A binder for this site on the plant kinetochore protein Spc24 had to cover exposed greasy side chains while also accommodating a cluster of positive charges and a row of asparagines. Burying the first kind of surface is favorable, but burying the others without giving them partners is costly.

Target sequence: MGDFSGKMNIEELLSYGNDLVVLLKDQNDVQTLNQCLQHFNALQSSCHDDFSNVHLVQDYEKKIEECRVKTEEAKARTVADDEMDILEKEVEEELREEHLLMEEIRLVTNQINELDRQRISVQERKQATKKLEQQELRAQRKLSMYASVTDIIPNMDDHSKISGHIVDRNKRVVQKFELDPTKTSSFDICNDIWNMINSP

Starting binder: MRKISISELSESSQRGYESFQRRAKKVIRFILEKRKKKRRRDDDDDDDDDDDDDDDEIIEEFRRLAKNPFAFYLWLKALV

Co-folded model of the target and the binder:
Amino acid sequence: MGDFSGKMNIEELLSYGNDLVVLLKDQNDVQTLNQCLQHFNALQSSCHDDFSNVHLVQDYEKKIEECRVKTEEAKARTVADDEMDILEKEVEEELREEHLLMEEIRLVTNQINELDRQRISVQERKQATKKLEQQELRAQRKLSMYASVTDIIPNMDDHSKISGHIVDRNKRVVQKFELDPTKTSSFDICNDIWNMINSP
Amino acid sequence: MRKISISELSESSQRGYESFQRRAKKVIRFILEKRKKKRRRDDDDDDDDDDDDDDDEIIEEFRRLAKNPFAFYLWLKALV
């Protein structure tokens, strides 16, 4: 029914309203904006990720260089400590060798001094022995000369009596005598001795 | 100590003592002559001094013994 006297007004208005609603609700434009925003957000996120990755790589490179430098410093410190330990051991060994040599010198010096004392002592004993031997030879020569003049060879082993031998070389006679000074006067002993010398 | 003169001894003992006196004189002369020859032959060697001292001691002892017959008895007794 009766739509055709007001039909143009209502249908045109409805059509215009619908067209306006379709134009205002054009989901294709909204979809396009949403896609642009979505692409813009995706691009912004991609740029942010790329920028973050560059900084991350630079941060790692910086950390790697820092580790490399610290490693080289530790190596150098370790080498210097090892060289110091070697030098300290060498100094200790040299000091020990010096001490041993000084002790050896002391011991050798003491041995030399002791040998010199022994040498002097031996030389003194040798001189004393030689002197005693010469004195003994002189005493023997004196006794032999007295015997040749007196013709008497006294017996010195028996101190209690005046005894010995009277030797007459011309007659080749040896006479023993034994005189006791406790039993015979000094005059008689003297007279007897001279008498025996005259008549062996 | 009493000195005994030679005349106090028996005649036999006097002859014995006189024989000793002659021998002692001969030994003294021998020592002195030997020393005289040694000095003519030797250089200035110092080793000879000890022998001269011994010779002087022997000479002096025989001179002493030749003066008194009792001195010989004392000498013999001292050796024992």

The binder had three helices and 80 residues; every residue numbered above 80 here belongs to the target. All structures and binding effects were model predictions, and experiments might disagree. Each variant carried one substitution and was compared with the baseline, the best design up to that point.

## Variant 1: L65→I

L65→I, in the binder's second helix, was predicted to bind better. Leucine had made no steady target contact, whereas isoleucine packed against the target's W194. Moving the branch closer to the backbone probably improved the fit, and the binder's F72 and L76 also gained contacts with I197 and I193, respectively. This variant became the baseline.

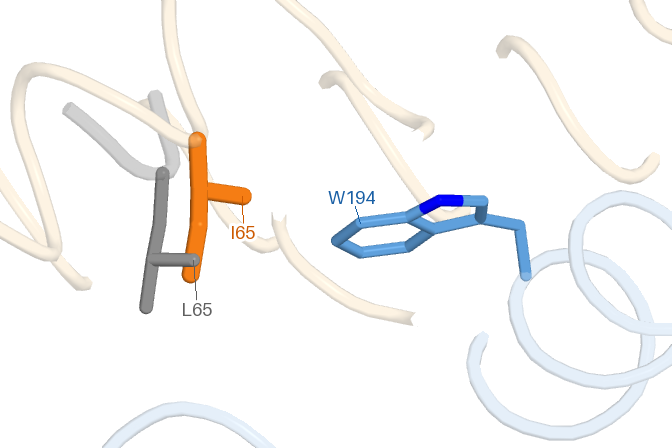
L65→I beside W194, with the old side chain gray, the new one orange and target residues blue. Each close-up shows one of several predicted models, with close polar atoms joined by dashes; the text follows the consensus of the predictions, so the two can differ.

## Variant 2: R15→L

Predicted binding was far worse with R15→L, in the first helix. The arginine had only grazed the target's N198, yet the variant could not be placed reliably on the target. So faint a contact did not explain the loss.

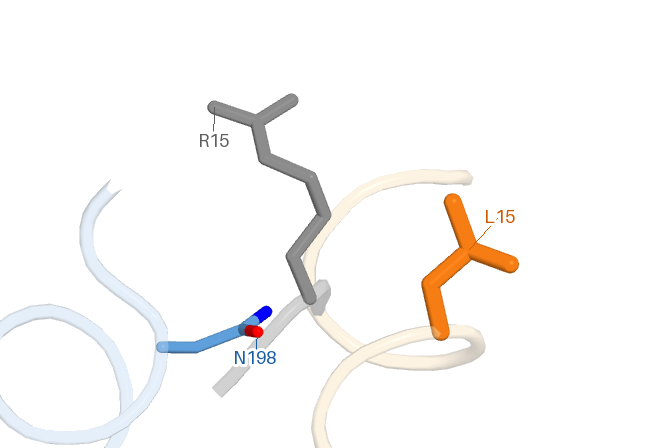
R15→L with the target's N198.

## Variant 3: S13→T

S13→T, also in the first helix, was predicted to bind far worse. Serine had hydrogen-bonded to N191 and the backbone of N191 and N195, while resting against W194 and N195. The variant had no dependable bound structure. Threonine kept the hydroxyl, so its extra methyl may have crowded this polar niche.

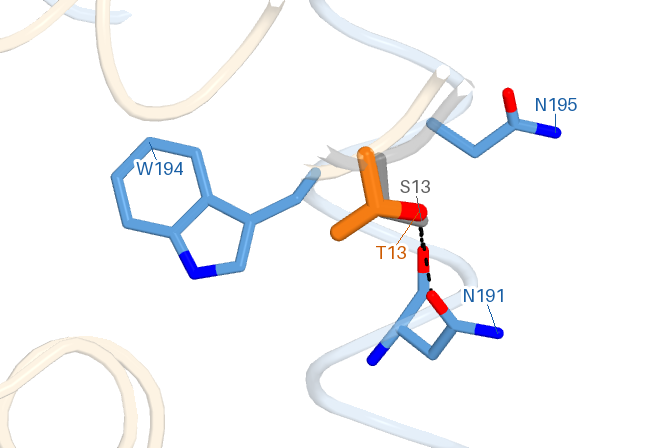
S13→T among the target's N191, W194 and N195.

## Variant 4: D54→L

With D54→L in the second helix, the binder was predicted to bind better. Aspartate had formed salt bridges with the target's R138 and K142; leucine instead lay against R138 and R141, whose long side chains offer hydrocarbon surface. The binder's D51 and E57 gained salt bridges to R141 and R138, respectively, although D55 lost its link to R141. Neighboring acids plausibly covered the charges while leucine supplied packing. The substitution joined the baseline.

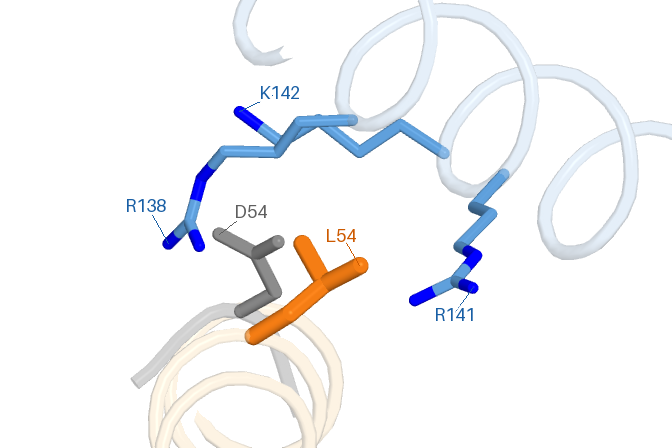
D54→L beside the target's R138, R141 and K142.

## Variant 5: W75→K

W75→K, in the third helix, left predicted binding about the same. Tryptophan had touched the target's L143 and Y146. Lysine retained the Y146 contact but brought a like charge near K142. The large ring appeared dispensable, though the baseline kept it.

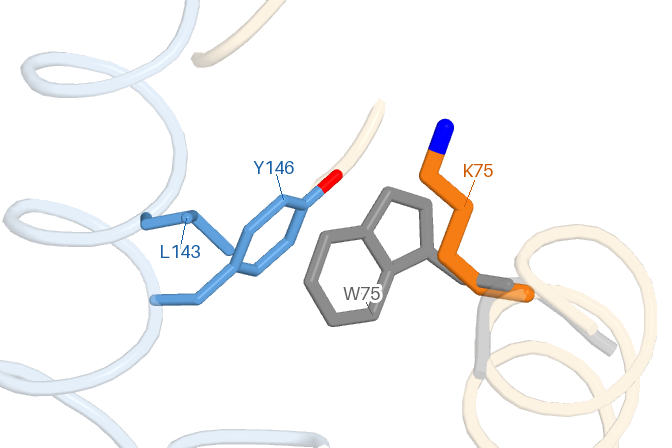
W75→K with the target's L143 and Y146.

## Variant 6: E61→Y

The second-helix substitution E61→Y was predicted to bind worse. Glutamate had paired with the target's K142 and both hydrogen-bonded to and packed against Y146. Tyrosine preserved only the packing, suggesting that the carboxylate mattered.

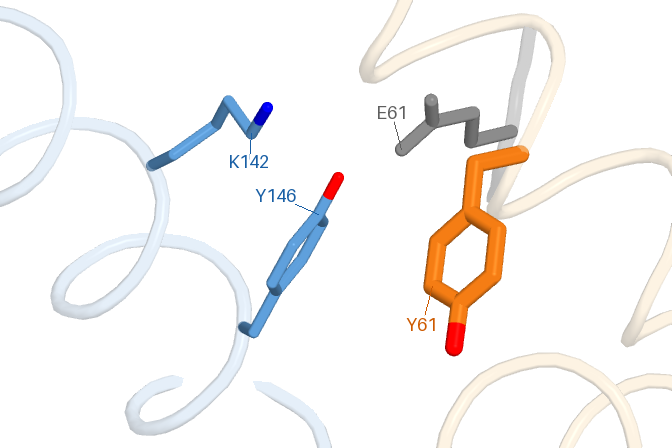
E61→Y with the target's K142 and Y146.

## Variant 7: F20→L

F20→L, in the first helix, was predicted to bind far worse. Phenylalanine had spanned the target's V149, T150 and W194, while leucine reached only T150. The binder's S10 and S13 also lost hydrogen bonds, so the ring may have helped seat that whole end of the helix.

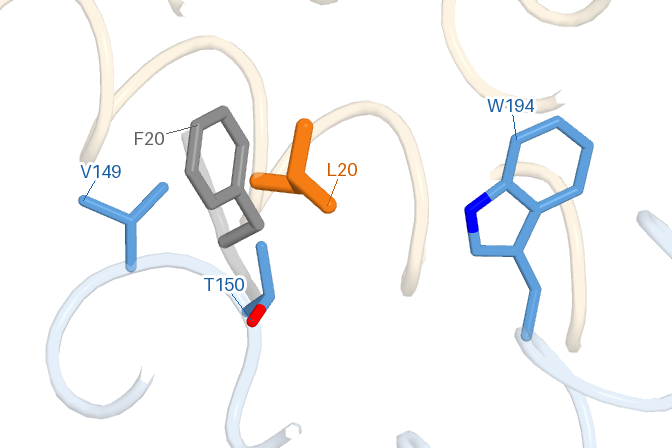
F20→L with the target's V149, T150 and W194.

## Variant 8: P69→Q

Far worse binding was predicted for P69→Q, in the third helix. Proline had packed on the target's W194 and hydrogen-bonded to it through the backbone. Glutamine yielded no trustworthy complex, perhaps because proline's compact, rigid ring was needed to position that backbone.

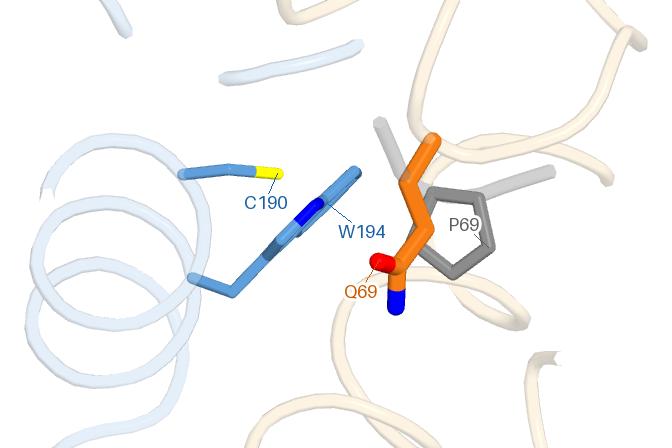
P69→Q near the target's C190 and W194.

## Variant 9: I65→F

I65→F was predicted to bind worse. Isoleucine's contact with the target's W194 disappeared, and phenylalanine, like the original leucine, found no steady partner. Shape seemed to count for more here than hydrophobic bulk.

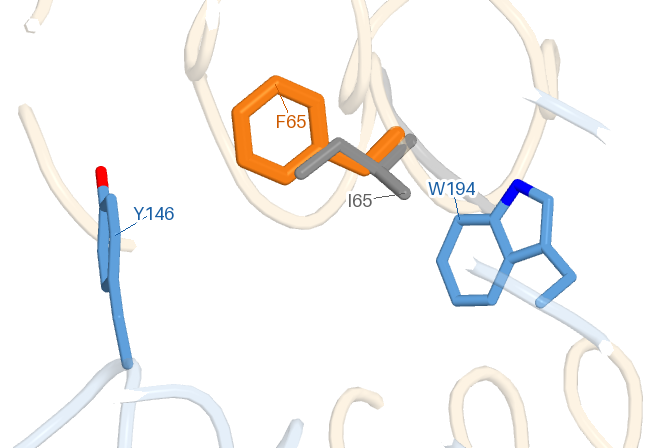
I65→F near the target's Y146 and W194.

## Variant 10: S13→T

S13→T, now on the baseline containing L54, was again predicted to bind far worse. Serine's hydrogen bonds around the target's N191 and N195 had still been in place, and threonine once more gave no credible docked arrangement, consistent with a tight space.

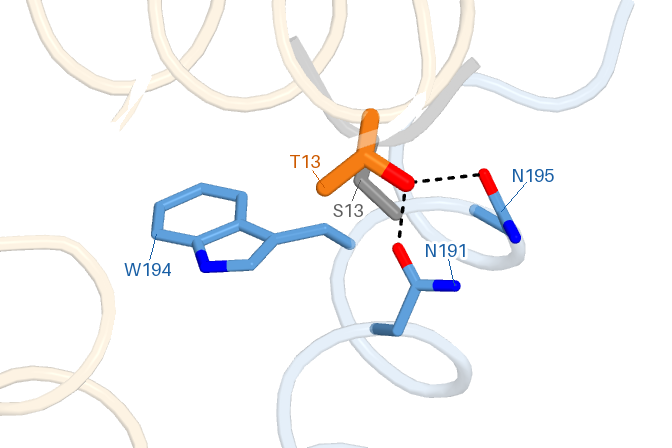
S13→T with the target's N191, W194 and N195.

## Variant 11: L9→K

L9→K, in the loop before the first helix, was predicted to bind worse. Leucine had rested on the target's N191, but lysine made no lasting contact, and the binder's S10 and S13 each lost hydrogen bonding to N191. The leucine may have steadied those neighbors.

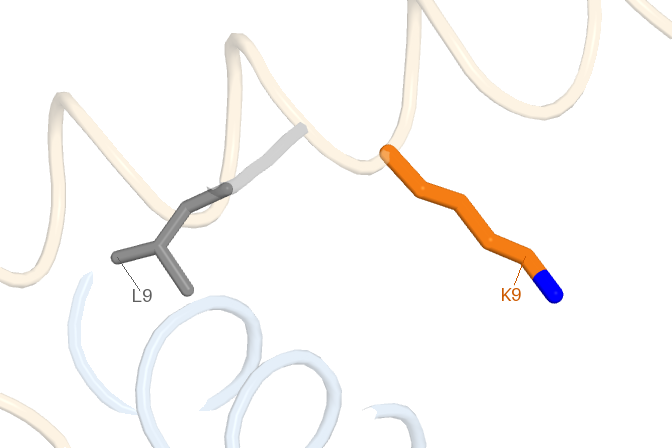
L9→K, with the old binder laid onto the new pose and no target residue close enough to draw.

## Variant 12: W75→R

W75→R made little difference to predicted binding and was not adopted. Arginine gave up tryptophan's contact with the target's L143 and sat near the like-charged K142, but it packed on and hydrogen-bonded to Y146. As with lysine, a long side chain reaching Y146 apparently sufficed.

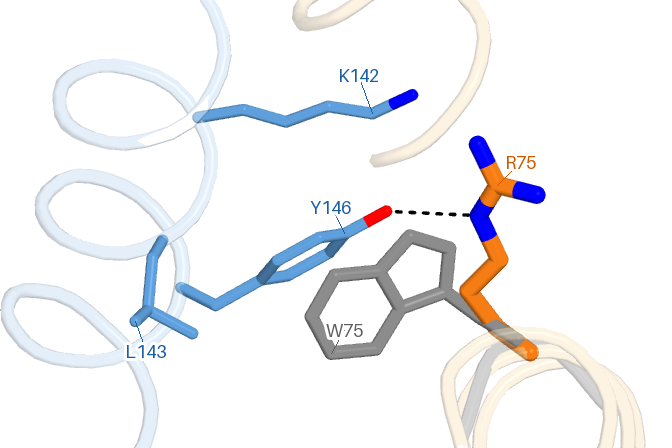
W75→R with the target's K142, L143 and Y146.

## Variant 13: P69→W

The P69→W variant was predicted to bind far worse. Where proline had fitted against the target's W194, tryptophan left the binding arrangement uncertain. Together with glutamine, this suggested a need for proline's small size, its backbone constraint, or both.

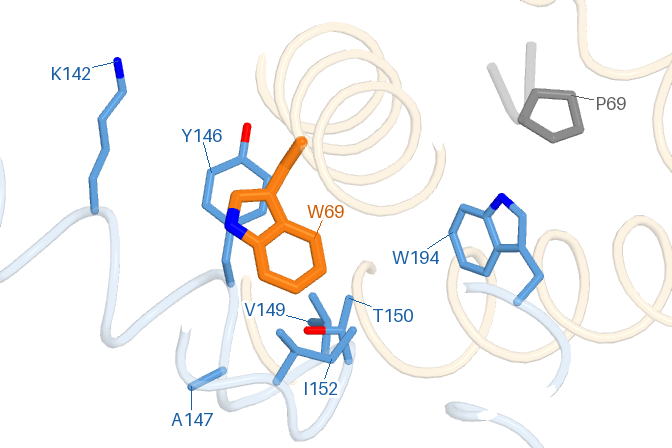
P69→W, laid onto the earlier design's pose, with the target's K142, Y146, A147, V149, T150, I152 and W194.

## Variant 14: Y73→F

Predicted binding was essentially unchanged by Y73→F, in the third helix. Phenylalanine kept tyrosine's contacts with the target's I162, S186 and I189, though not C190. The hydroxyl seemed to add little, and tyrosine stayed in the baseline.

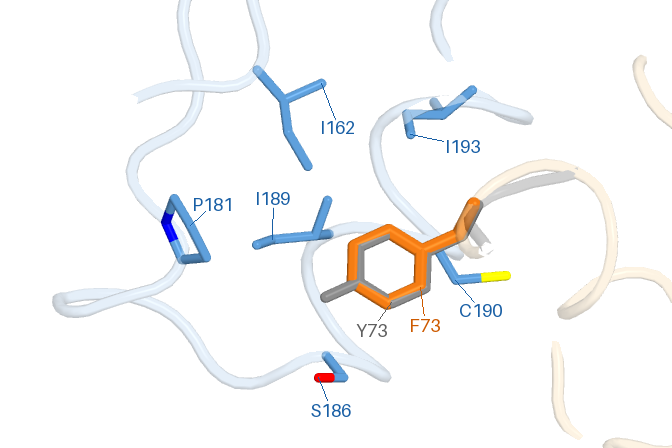
Y73→F among the target's I162, P181, S186, I189, C190 and I193.

## Variant 15: Y17→H

Y17→H, in the first helix, was predicted to bind better. Both rings packed on the target's W194, so that contact alone did not explain the gain. The binder's L9 now reached W194 too, D55 regained its salt bridge to R141, and a few other contacts shifted. The smaller ring may have allowed closer seating. Histidine was carried into the baseline.

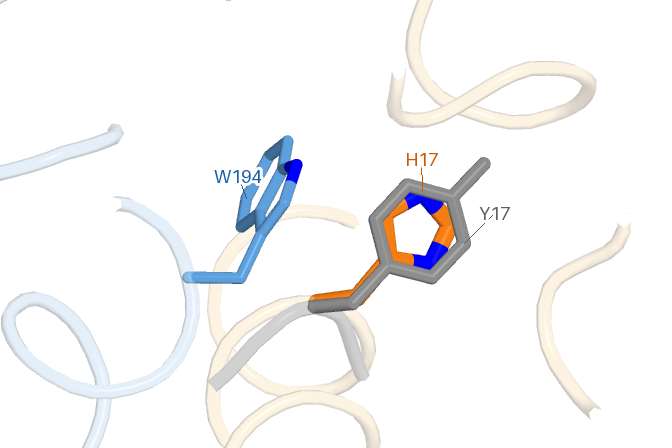
Y17→H beside the target's W194.

## Variant 16: K77→R

K77→R, in the third helix, was predicted to bind about as well as the baseline. Lysine had only brushed the target's I162; arginine packed on I162 and P181, while the binder's Y73 lost contact with I193. The extra reach brought no clear benefit and was not kept.

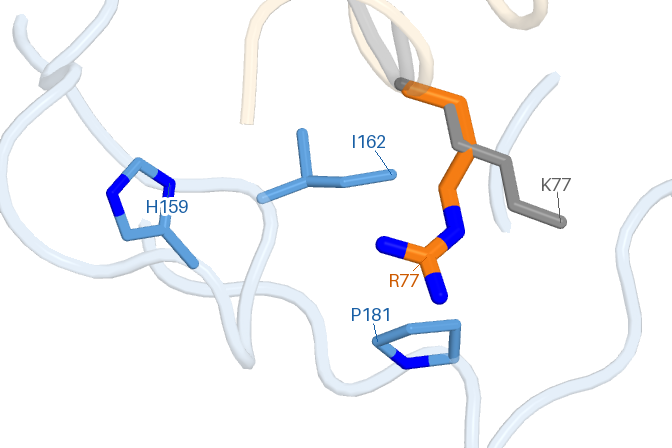
K77→R near the target's H159, I162 and P181.

## Variant 17: E61→P

For E61→P, the prediction was far worse binding, and no convincing complex emerged. Like tyrosine, proline removed the carboxylate that had engaged the target's K142 and Y146. It probably also disrupted the second helix, since proline cannot donate a backbone hydrogen bond.

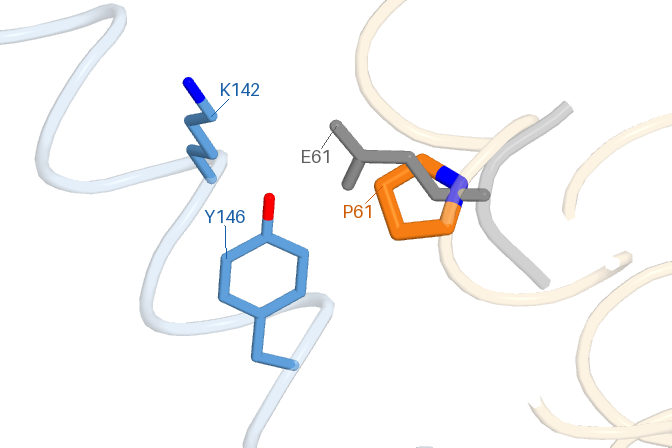
E61→P with the target's K142 and Y146.

## Variant 18: R23→F

R23→F, in the first helix, was predicted to bind far worse. Arginine had formed a salt bridge with the target's D151, hydrogen-bonded to the backbone of V149 and packed against that residue. Phenylalanine could supply neither polar interaction, which may explain why no reliable bound structure was found.

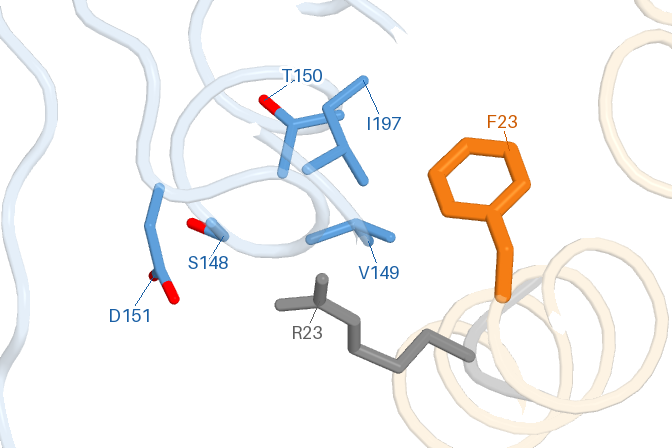
R23→F with the target's S148, V149, T150, D151 and I197.

## What the predictions favored

The best design combined L65→I, D54→L and Y17→H. It was predicted to bind far better than the starting binder, with a confidently modelled interface.

Final binder: MRKISISELSESSQRGHESFQRRAKKVIRFILEKRKKKRRRDDDDDDDDDDDDLDDEIIEEFRRIAKNPFAFYLWLKALV

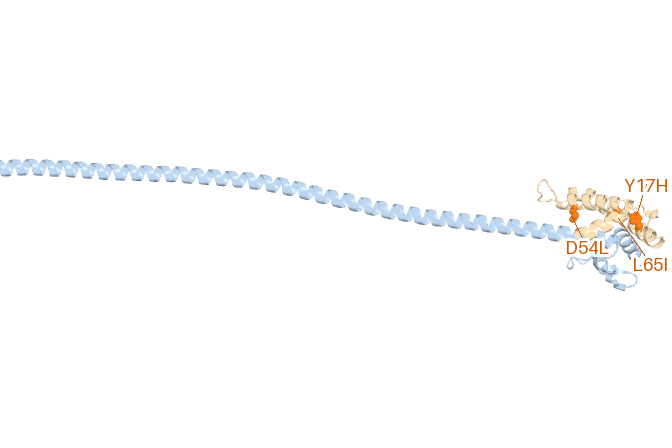
The final complex, with the target pale blue, the binder pale orange and side chains that differ from the start as orange spheres.

The predictions favored close packing around the target's W194: a phenylalanine at binder position 20, isoleucine at 65, proline at 69 and histidine rather than tyrosine at 17. The binder's F62, F72, Y73 and L76 covered more of the hydrophobic surface, although only position 73 was tested among them, and it accepted phenylalanine.

Polar contacts needed specific partners: a small serine at binder position 13 for N191 and N195, supported by leucine at 9; arginine at 23 for D151 and the V149 backbone; and glutamate at 61 for K142 and Y146. Against the basic cluster, leucine at 54 flanked by acids was preferred to another aspartate. Positions 75 and 77 tolerated the long basic side chains tried.

The changes to avoid, by these predictions, were added bulk at 13, 65 or 69, a smaller side chain at 20, lysine at 9, loss of the charge at 23 or 61, and proline within the second helix. R15 was also worth keeping, even though its contacts did not show why.